Nanobody swaps against retinoic acid receptor responder protein 2

An aspartate flanked by prolines, at the start of a helix, marks one end of this site on retinoic acid receptor responder protein 2 (chemerin). Beside the helix lie strands that mix charged and hydrophobic side chains. All structures and binding effects here come from computation, not measurement.

Target sequence: MKCLLISLALWLGTVGTRGTEPELSETQRRSLQVALEEFHKHPPVQLAFQEIGVDRAEEVLFSAGTFVRLEFKLQQTNCPKKDWKKPECTIKPNGRRRKCLACIKMDPKGKILGRIVHCPILKQGPQDPQELQCIKIAQAGEDPHGYFLPGQFAFSRALRTK

Starting nanobody: QVQLQESGGGLVQPGGSLRLSCAASGSGFRSYIMGWYRQAPGKQRELVAAITSRGTTDYADSVKGRFTISRDNAKNTVYLQMNSLKPEDTAVYYCTALRFYPYQHYWGQGTQVTVSS

A model of the two together, with the target as the first chain:
């Protein structure tokens, strides 16, 4: 499944797909896909949305797996939600936009240990409860009898490279 | 860089109260989510309470209604008021400071709370 396209990683930044300013790592891209899948499964969502930019991304390696936090924007397309992956689904001009927070933790085999995706219709109201949930997601799968500090490694390549 | 120093732990009888304090030194206290974790011997580490810079709180189910987290941004201090203490609350309590972008999660040295008759 991967997309056949791991080898296309080399060409990832060469196409004028600059709708996303920073180049995402493979783990961050996979996490974004997980977030998009979760968003479109939400019952009130009726139309497909496309990601139109990743504002912030952070990737942190823990003992049990990799934690990714993403802040990104979506914009409505002309397609029903079931078709959200179809390439002919184009962004609707002046379509509704959503500003999203996602936190995803995956083990080395890609199993999801925890996830939250929050894309409110209105930007009024704090995202503080979801921020607190991300703390719990970062800890998912970690040794329940151990006390440890994750490395100070913060992998924000999508924000600093390209 | 943030250094955290807990205080206020001790021995208390069941039903009693304690107030833990955590003084933070270093810059940027207002940007951190502050929290308290606890760990008893042989038990899982547990997030007990957390508070955002804007004051939004969350608690473990086992302490809701008994424990209150608060923060004083002017004094760079976070508190945990623990009421109606039970023997099951016996643990080392750790103050934490966490932020994203970049991810940083600092821990104090811990303070022992023992609830015993």
């Amino acid at each position: 499944m991967k997309c056949l396209l791991i080898s296309l990683a080399l060409w990832l930044g060469t196409v004028g797909t600059r709708g996303t300013e920073p180049e995402l790592s493979e783990t961050q891209r996979r996490s974004l896909q997980v977030a998009l899948e979760e968003f479109h499964k939400h019952p009130p969502v009726q139309l497909a949305f496309q990601e139109i930019g990743v504002d912030r991304a952070e990737e942190v390696l823990f003992s049990a797996g990799t934690f990714v936090r993403l802040e990104f924007k979506l914009q409505q397309t002309n397609c029903p939600k079931k078709d959200w992956k179809k390439p002919e689904c184009t962004i609707k001009p002046n379509g509704r936009r959503r500003k999203c927070l996602a936190c995803i933790k995956m083990d080395p085999k890609g199993k999801i240990l925890g996830r939250i995706v929050h894309c409110p219709i209105l930007k009024q109201g704090p995202q503080d409860p979801q921020e607190l949930q991300c703390i719990k997601i970062a800890q998912a799968g970690e040794d329940p009898h151990g006390y440890f500090l994750p490395g100070q490694f913060a992998f924000s390549r999508a924000l600093r490279t390209k | 860089q943030v250094q955290l120093q807990e205080s206020g732990g001790g021995l208390v009888q069941p039903g009693g109260s304690l107030r833990l304090s955590c003084a933070a030194s270093g810059s940027g206290f207002r940007s951190y989510i502050m929290g308290w974790y606890r760990q008893a011997p042989g038990k899982q580490r547990e997030l007990v309470a957390a508070i955002t810079s804007r004051g939004t709180t969350d608690y473990a189910d086992s302490v809701k209604g008994r424990f209150t987290i608060s923060r004083d941004n002017a004094k760079n201090t976070v508190y945990l008021q623990m009421n109606s203490l039970k023997p099951e609350d016996t643990a080392v309590y750790y103050c934490t400071a966490l932020r994203f972008y970049p991810y940083q999660h600092y821990w104090g040295q811990g303070t022992q709370v023992t609830v015993s008759s």

Numbering is sequential along each chain, with no antibody scheme. Every swap is in the binder, and each round starts from the running best, initially the sequence above.

Round 1. The swaps are Y101V, P102F and Y103E, in CDR3. Y101 lies across target R56, E58, R69 and E71, P102 grazes target E58, and Y103 rests on target V60 and F62. The resulting binder is predicted to grip far less firmly than the running best. No reliable pose emerges. Removing both rings and putting a charge near hydrophobic residues may cost CDR3 its footing.

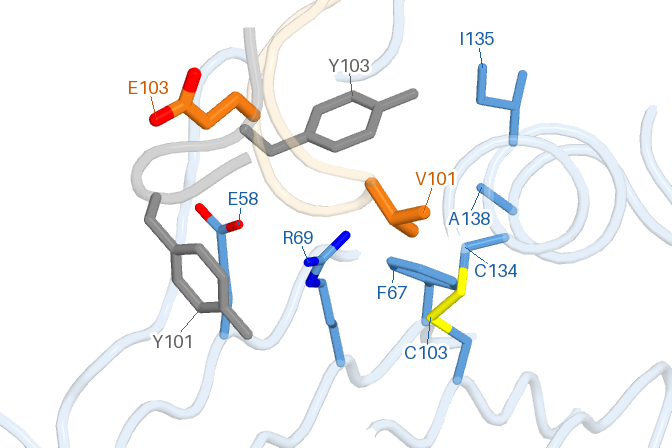
Y101V and Y103E on the earlier pose near target E58, F67 and R69, with old side chains gray, new ones orange and target residues blue. In every panel, a dashed line is a polar contact in that particular model; some don't hold up in repeat predictions, and the text doesn't count them.

Round 2. F100W and Y101W replace the rings lying on target F67 and R69, and on target R56, E58, R69 and E71, respectively. The pair likely leaves complex formation about unaffected. W100 adds contact with target C134 and a hydrogen bond to E131, but W101 lacks the tyrosine's bonds to target R69 and E71, and framework contacts with target Y147 vanish. Gains and losses may cancel, and the running best stands.

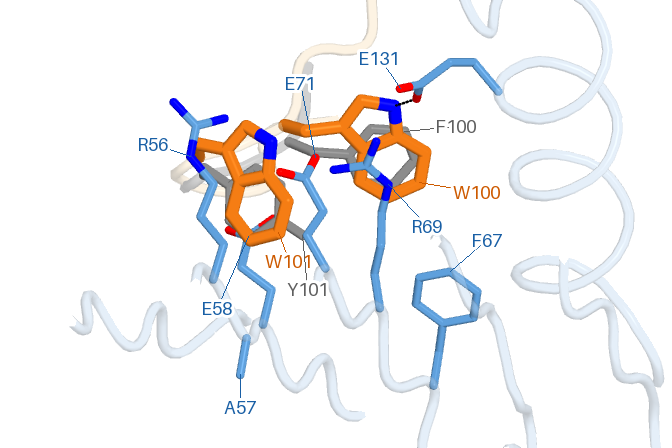
F100W and Y101W near target E58, F67, R69 and E131.

Round 3. T56Y replaces a CDR2 threonine that hydrogen-bonds to target D128 and touches P129, while F100T removes the ring from target F67 and R69. Once these swaps are made, the modelled interaction is strengthened, and both carry forward. Y56 gives up the hydrogen bond but extends to target P126, whereas T100 only brushes the target. Aromatic rings sit well against prolines, a plausible source of the gain, though neither swap is tested alone.

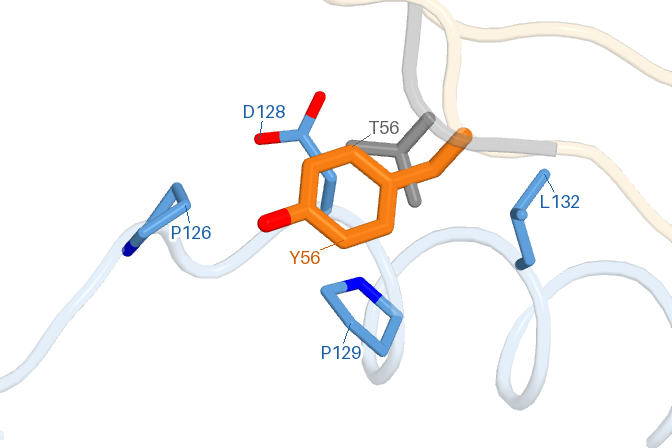
T56Y near target P126, D128 and P129.

Round 4. Logged R30S, R54S and Y56R. R30 has no lasting target contact, R54 lies against target P126 and D128, and Y56 covers those and P129. Predicted affinity: greatly worsened. The variant finds no dependable pose, perhaps because CDR2 loses both side chains covering the start of the helix.

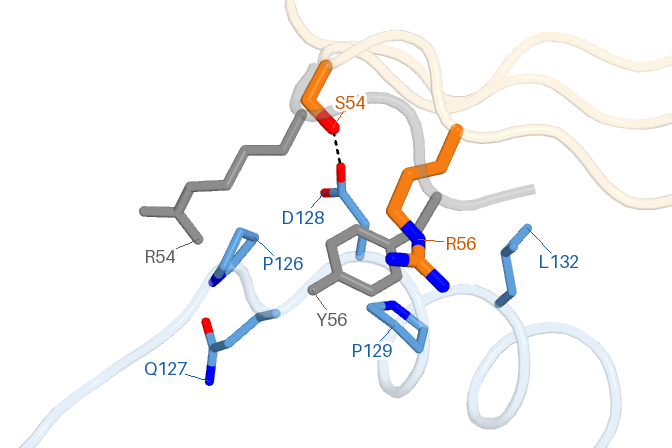
R54S and Y56R near target P126, D128 and P129.

Round 5. The swaps are S53G, where the serine skims target D128, and H105Q, where the histidine has no regular partner. Entry note: this variant is predicted to bind more tightly than the running best, and replaces it. Neither new residue holds a steady contact. Binder T100 settles against target R69, while Q44 loses a backbone bond to target P144. The contacts offer no clear explanation.

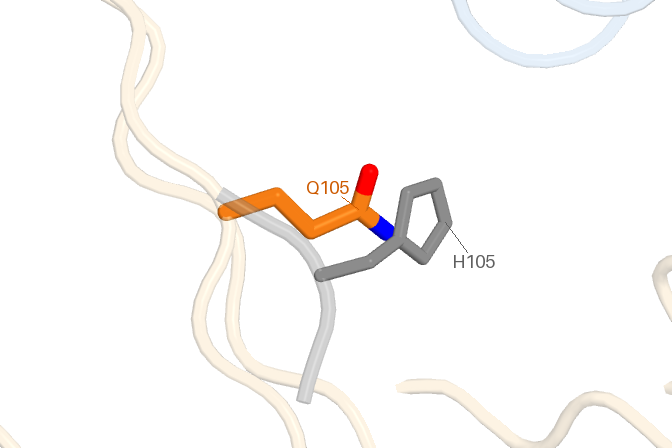
H105Q, with no target residue close enough to draw.

Round 6. L98I alters a residue resting on target I135, and Y101R replaces the ring now on target R56 and E58. The variant is expected to be about as good a binder as the running best, which stays. In a shifted pose, I98 still meets target I135, and R101 forms a salt bridge with target E71. Repulsion from nearby target R56 and R69 may offset that attraction.

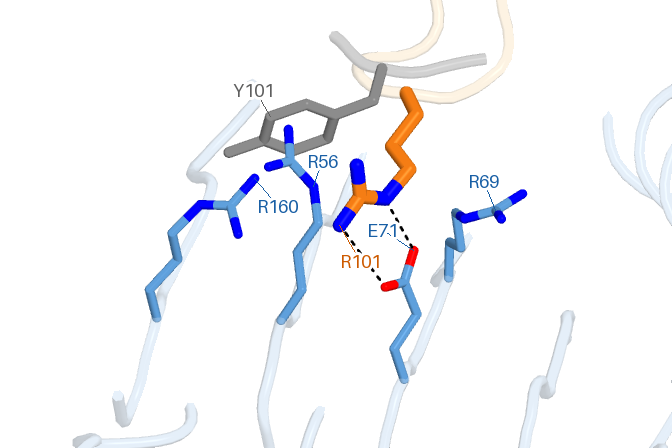
Y101R near target R56, R69 and E71, with the old binder laid onto the new pose.

Round 7. I33E changes the CDR1 residue on target I135, and Y56F trims the hydroxyl from the ring over target P126, D128 and P129. Together they yield a binder with a far weaker predicted grip. No trustworthy pose remains. A carboxylate against isoleucine is the likelier culprit, although the missing hydroxyl could matter too.

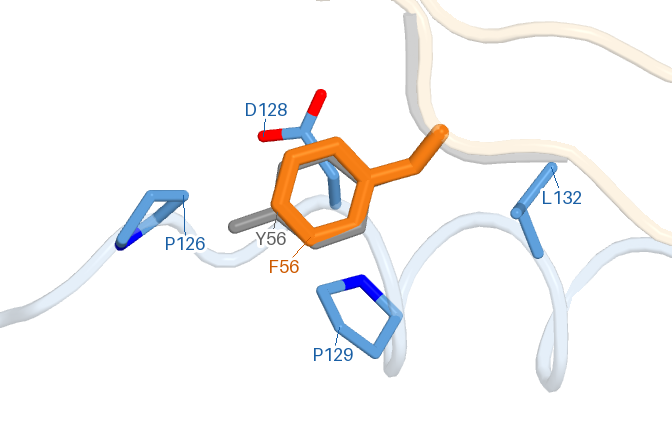
Y56F on the earlier pose near target P126, D128 and P129.

Round 8. The swaps are D58F, L98N and Y101F. Binder D58 touches target L132 and forms a salt bridge with K136, L98 meets target I135, and Y101 meets target R56 and E58. The set likely disfavors complex formation strongly. The pose moves, with N98 and F101 still in contact but F58 hardly reaching the target. The broken salt bridge and a polar amide against target I135 may both contribute.

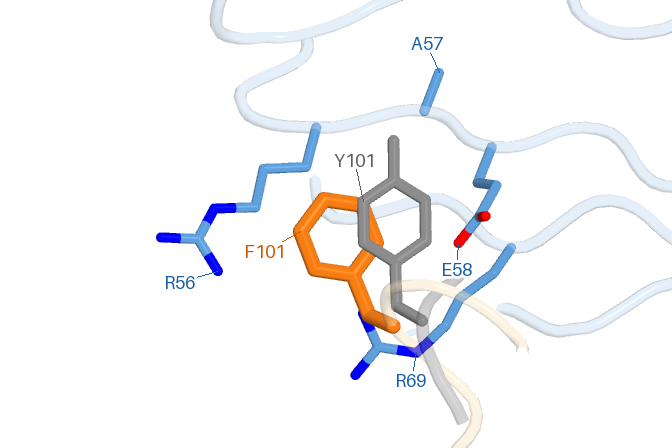
Y101F near target R56, E58 and R69, with the old binder laid onto the new pose.

Round 9. Y56R replaces the ring on target P126, D128 and P129, and D58Y removes the partner of target K136. With both made, the computed interaction is severely undermined. No convincing pose appears. An arginine near target D128 seemingly cannot make up for losing both the ring and the salt bridge.

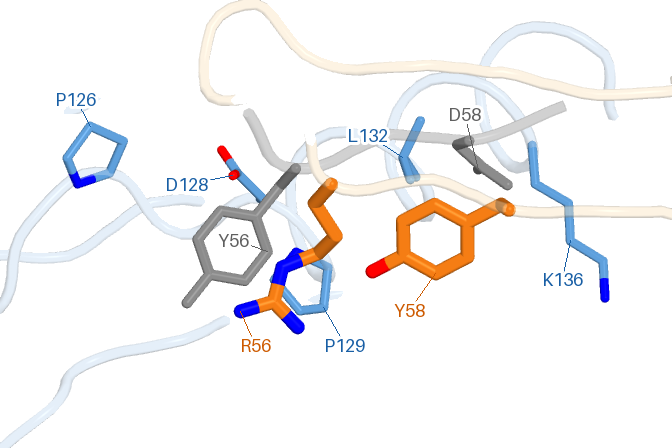
Y56R and D58Y near target D128, P129 and K136.

Round 10. Logged T52V and P102A. T52 hydrogen-bonds to target D128 and touches L132, while P102 sits at the fringe of target E58 and R160. Predicted affinity: sharply worsened. The model settles on no firm pose. Valine matches threonine's shape but cannot make its side-chain hydrogen bond, which may be decisive. Losing the proline could also loosen CDR3.

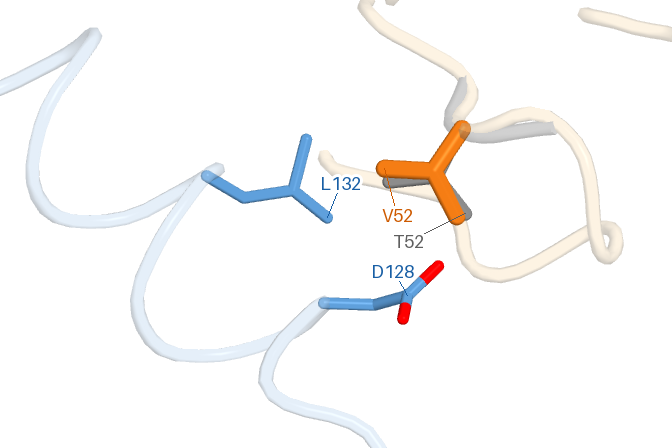
T52V on the earlier pose near target D128 and L132.

Round 11. R54N replaces an arginine that lies on target P126 and pairs with D128, and Y59E replaces a tyrosine grazing target K136. Entry note: the variant is predicted to bind much less tightly than the running best. The pose shifts, N54 scarcely reaches target D128, and E59 finds no stable partner. Asparagine probably lacks the length and charge to hold this end of the helix.

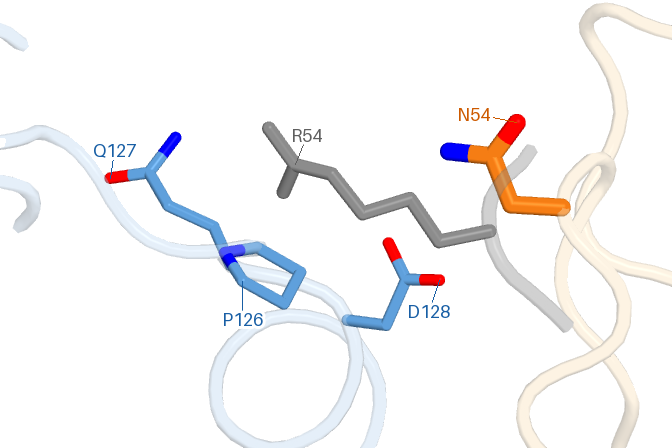
R54N near target P126, Q127 and D128.

Round 12. The swaps are G28D, I33T and Y101R. G28 makes no consistent contact, I33 rests on target I135, and Y101 lies on target R56 and E58. The variant is expected to be a better binder, and becomes the running best. D28 stays free, T33 still touches target I135, and R101 bridges to target E71 despite the neighbouring arginines. The pose adjusts, giving binder T100 new hydrogen bonds to target R69 and E131. Since Y101R brings no net gain alongside L98I in round 6, the benefit may depend on its companions, perhaps the smaller T33 allowing a closer fit.

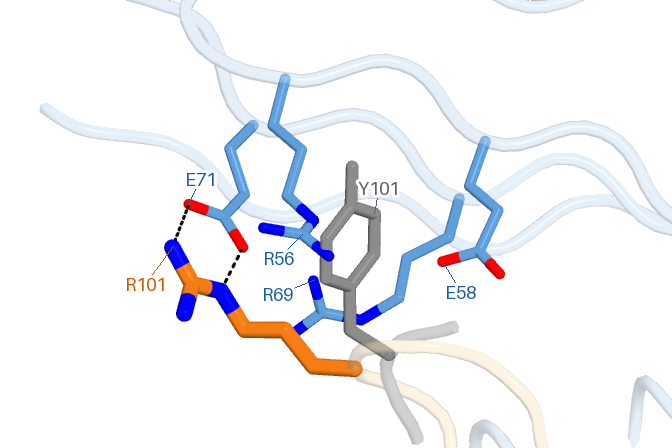
Y101R near target R56, R69 and E71, with the old binder laid onto the new pose.

Round 13. G53S and Y56T restore starting residues, where G53 grazes target D128 and Y56 spans target P126, D128 and P129. This yields a binder modelled to grip far less firmly. S53 has no steady partner, T56 misses target P126, and the displaced binder loses framework contacts with target K136 and Q139. The ring's reach, the glycine's flexibility or both appear to support the pose.

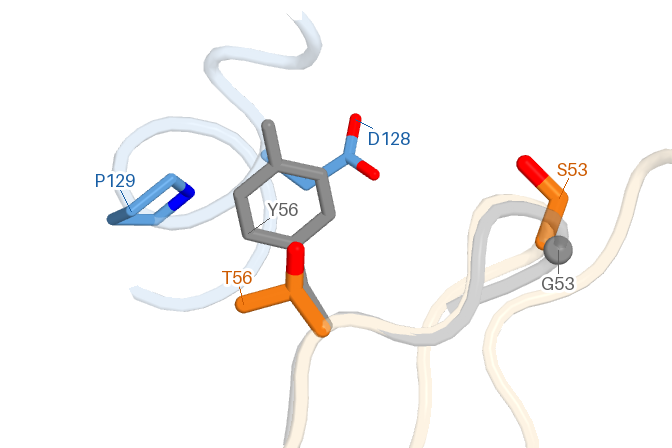
G53S and Y56T near target D128 and P129, with the old binder laid onto the new pose.

Round 14. R54K and R101L replace the salt-bridge partners of target D128 and E71, while L98T changes the residue on target I135. The trio likely disfavors complex formation. In an altered pose, K54 keeps a backbone hydrogen bond with target D128, T98 still touches target I135, and L101 lies on target R56 and R69. Both salt bridges are gone, which may explain the decline.

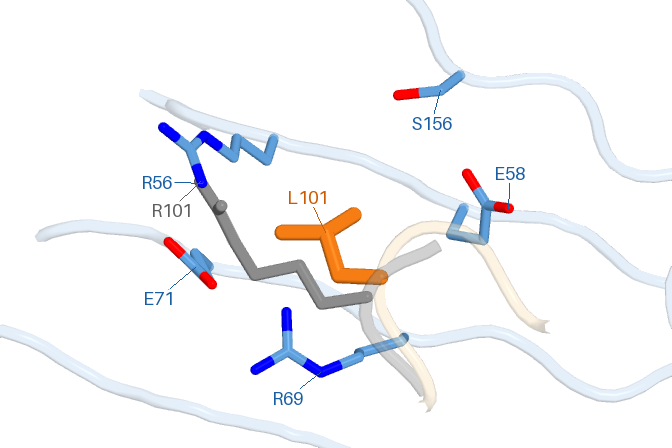
R101L near target R56, R69 and E71.

Round 15. The swaps are T100W and Y103F. T100 hydrogen-bonds to target R69 and E131, while Y103 nestles among target V60, F62, F67 and A138 and bonds to E58 and Q139. Once they are made, the predicted interaction is greatly weakened. W100 keeps a bond to target E131, but F103 retains only target V60, and binder R101 loses its packing on target R69 and E71. Tryptophan is tolerated in round 2, so the missing tyrosine hydroxyl, or crowding specific to this later pose, may be responsible.

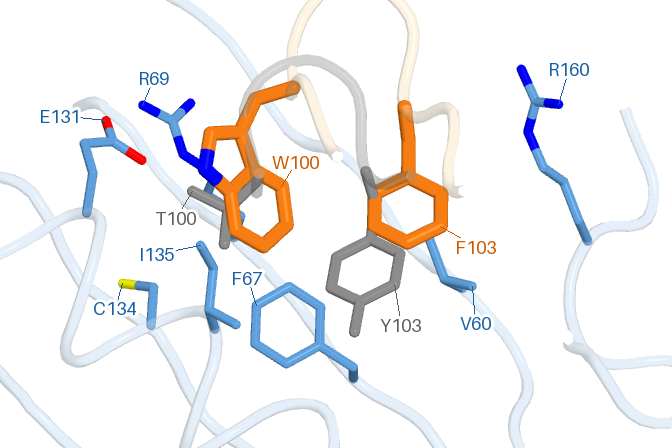
T100W and Y103F near target V60, F67, R69 and E131.

The best design overall comes from round 12. It carries G28D, I33T, S53G, T56Y, F100T, Y101R and H105Q, has a confidently modelled interface, and is predicted to bind far better than the start.

Final nanobody: QVQLQESGGGLVQPGGSLRLSCAASGSDFRSYTMGWYRQAPGKQRELVAAITGRGYTDYADSVKGRFTISRDNAKNTVYLQMNSLKPEDTAVYYCTALRTRPYQQYWGQGTQVTVSS

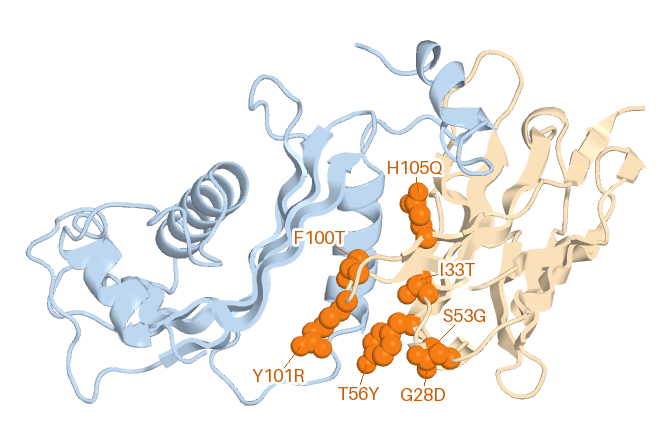
The final complex, with the target pale blue, the binder pale orange and side chains that differ from the start as orange spheres.

Because swaps come in groups, the preference at any single position is an inference. At the start of the target helix, the predictions favor surrounding D128 with a hydroxyl at binder 52 and an arginine at 54, with tyrosine at 56 covering the prolines and glycine at 53. Further along, they favor aspartate at binder 58 opposite target K136, and uncharged side chains at 33 and 98 on target I135.

Toward the strands, the favored CDR3 has threonine at 100 bonding to target R69 and E131, and arginine at 101 reaching target E71. Tyrosine at 103 lies on target V60, F62 and F67 and shares target Q139 with binder Q105 and R45. The predictions argue against placing acids beside the hydrophobic patches, giving up the salt bridges, removing the ring at 56, or stripping the hydroxyls at 52 and 103.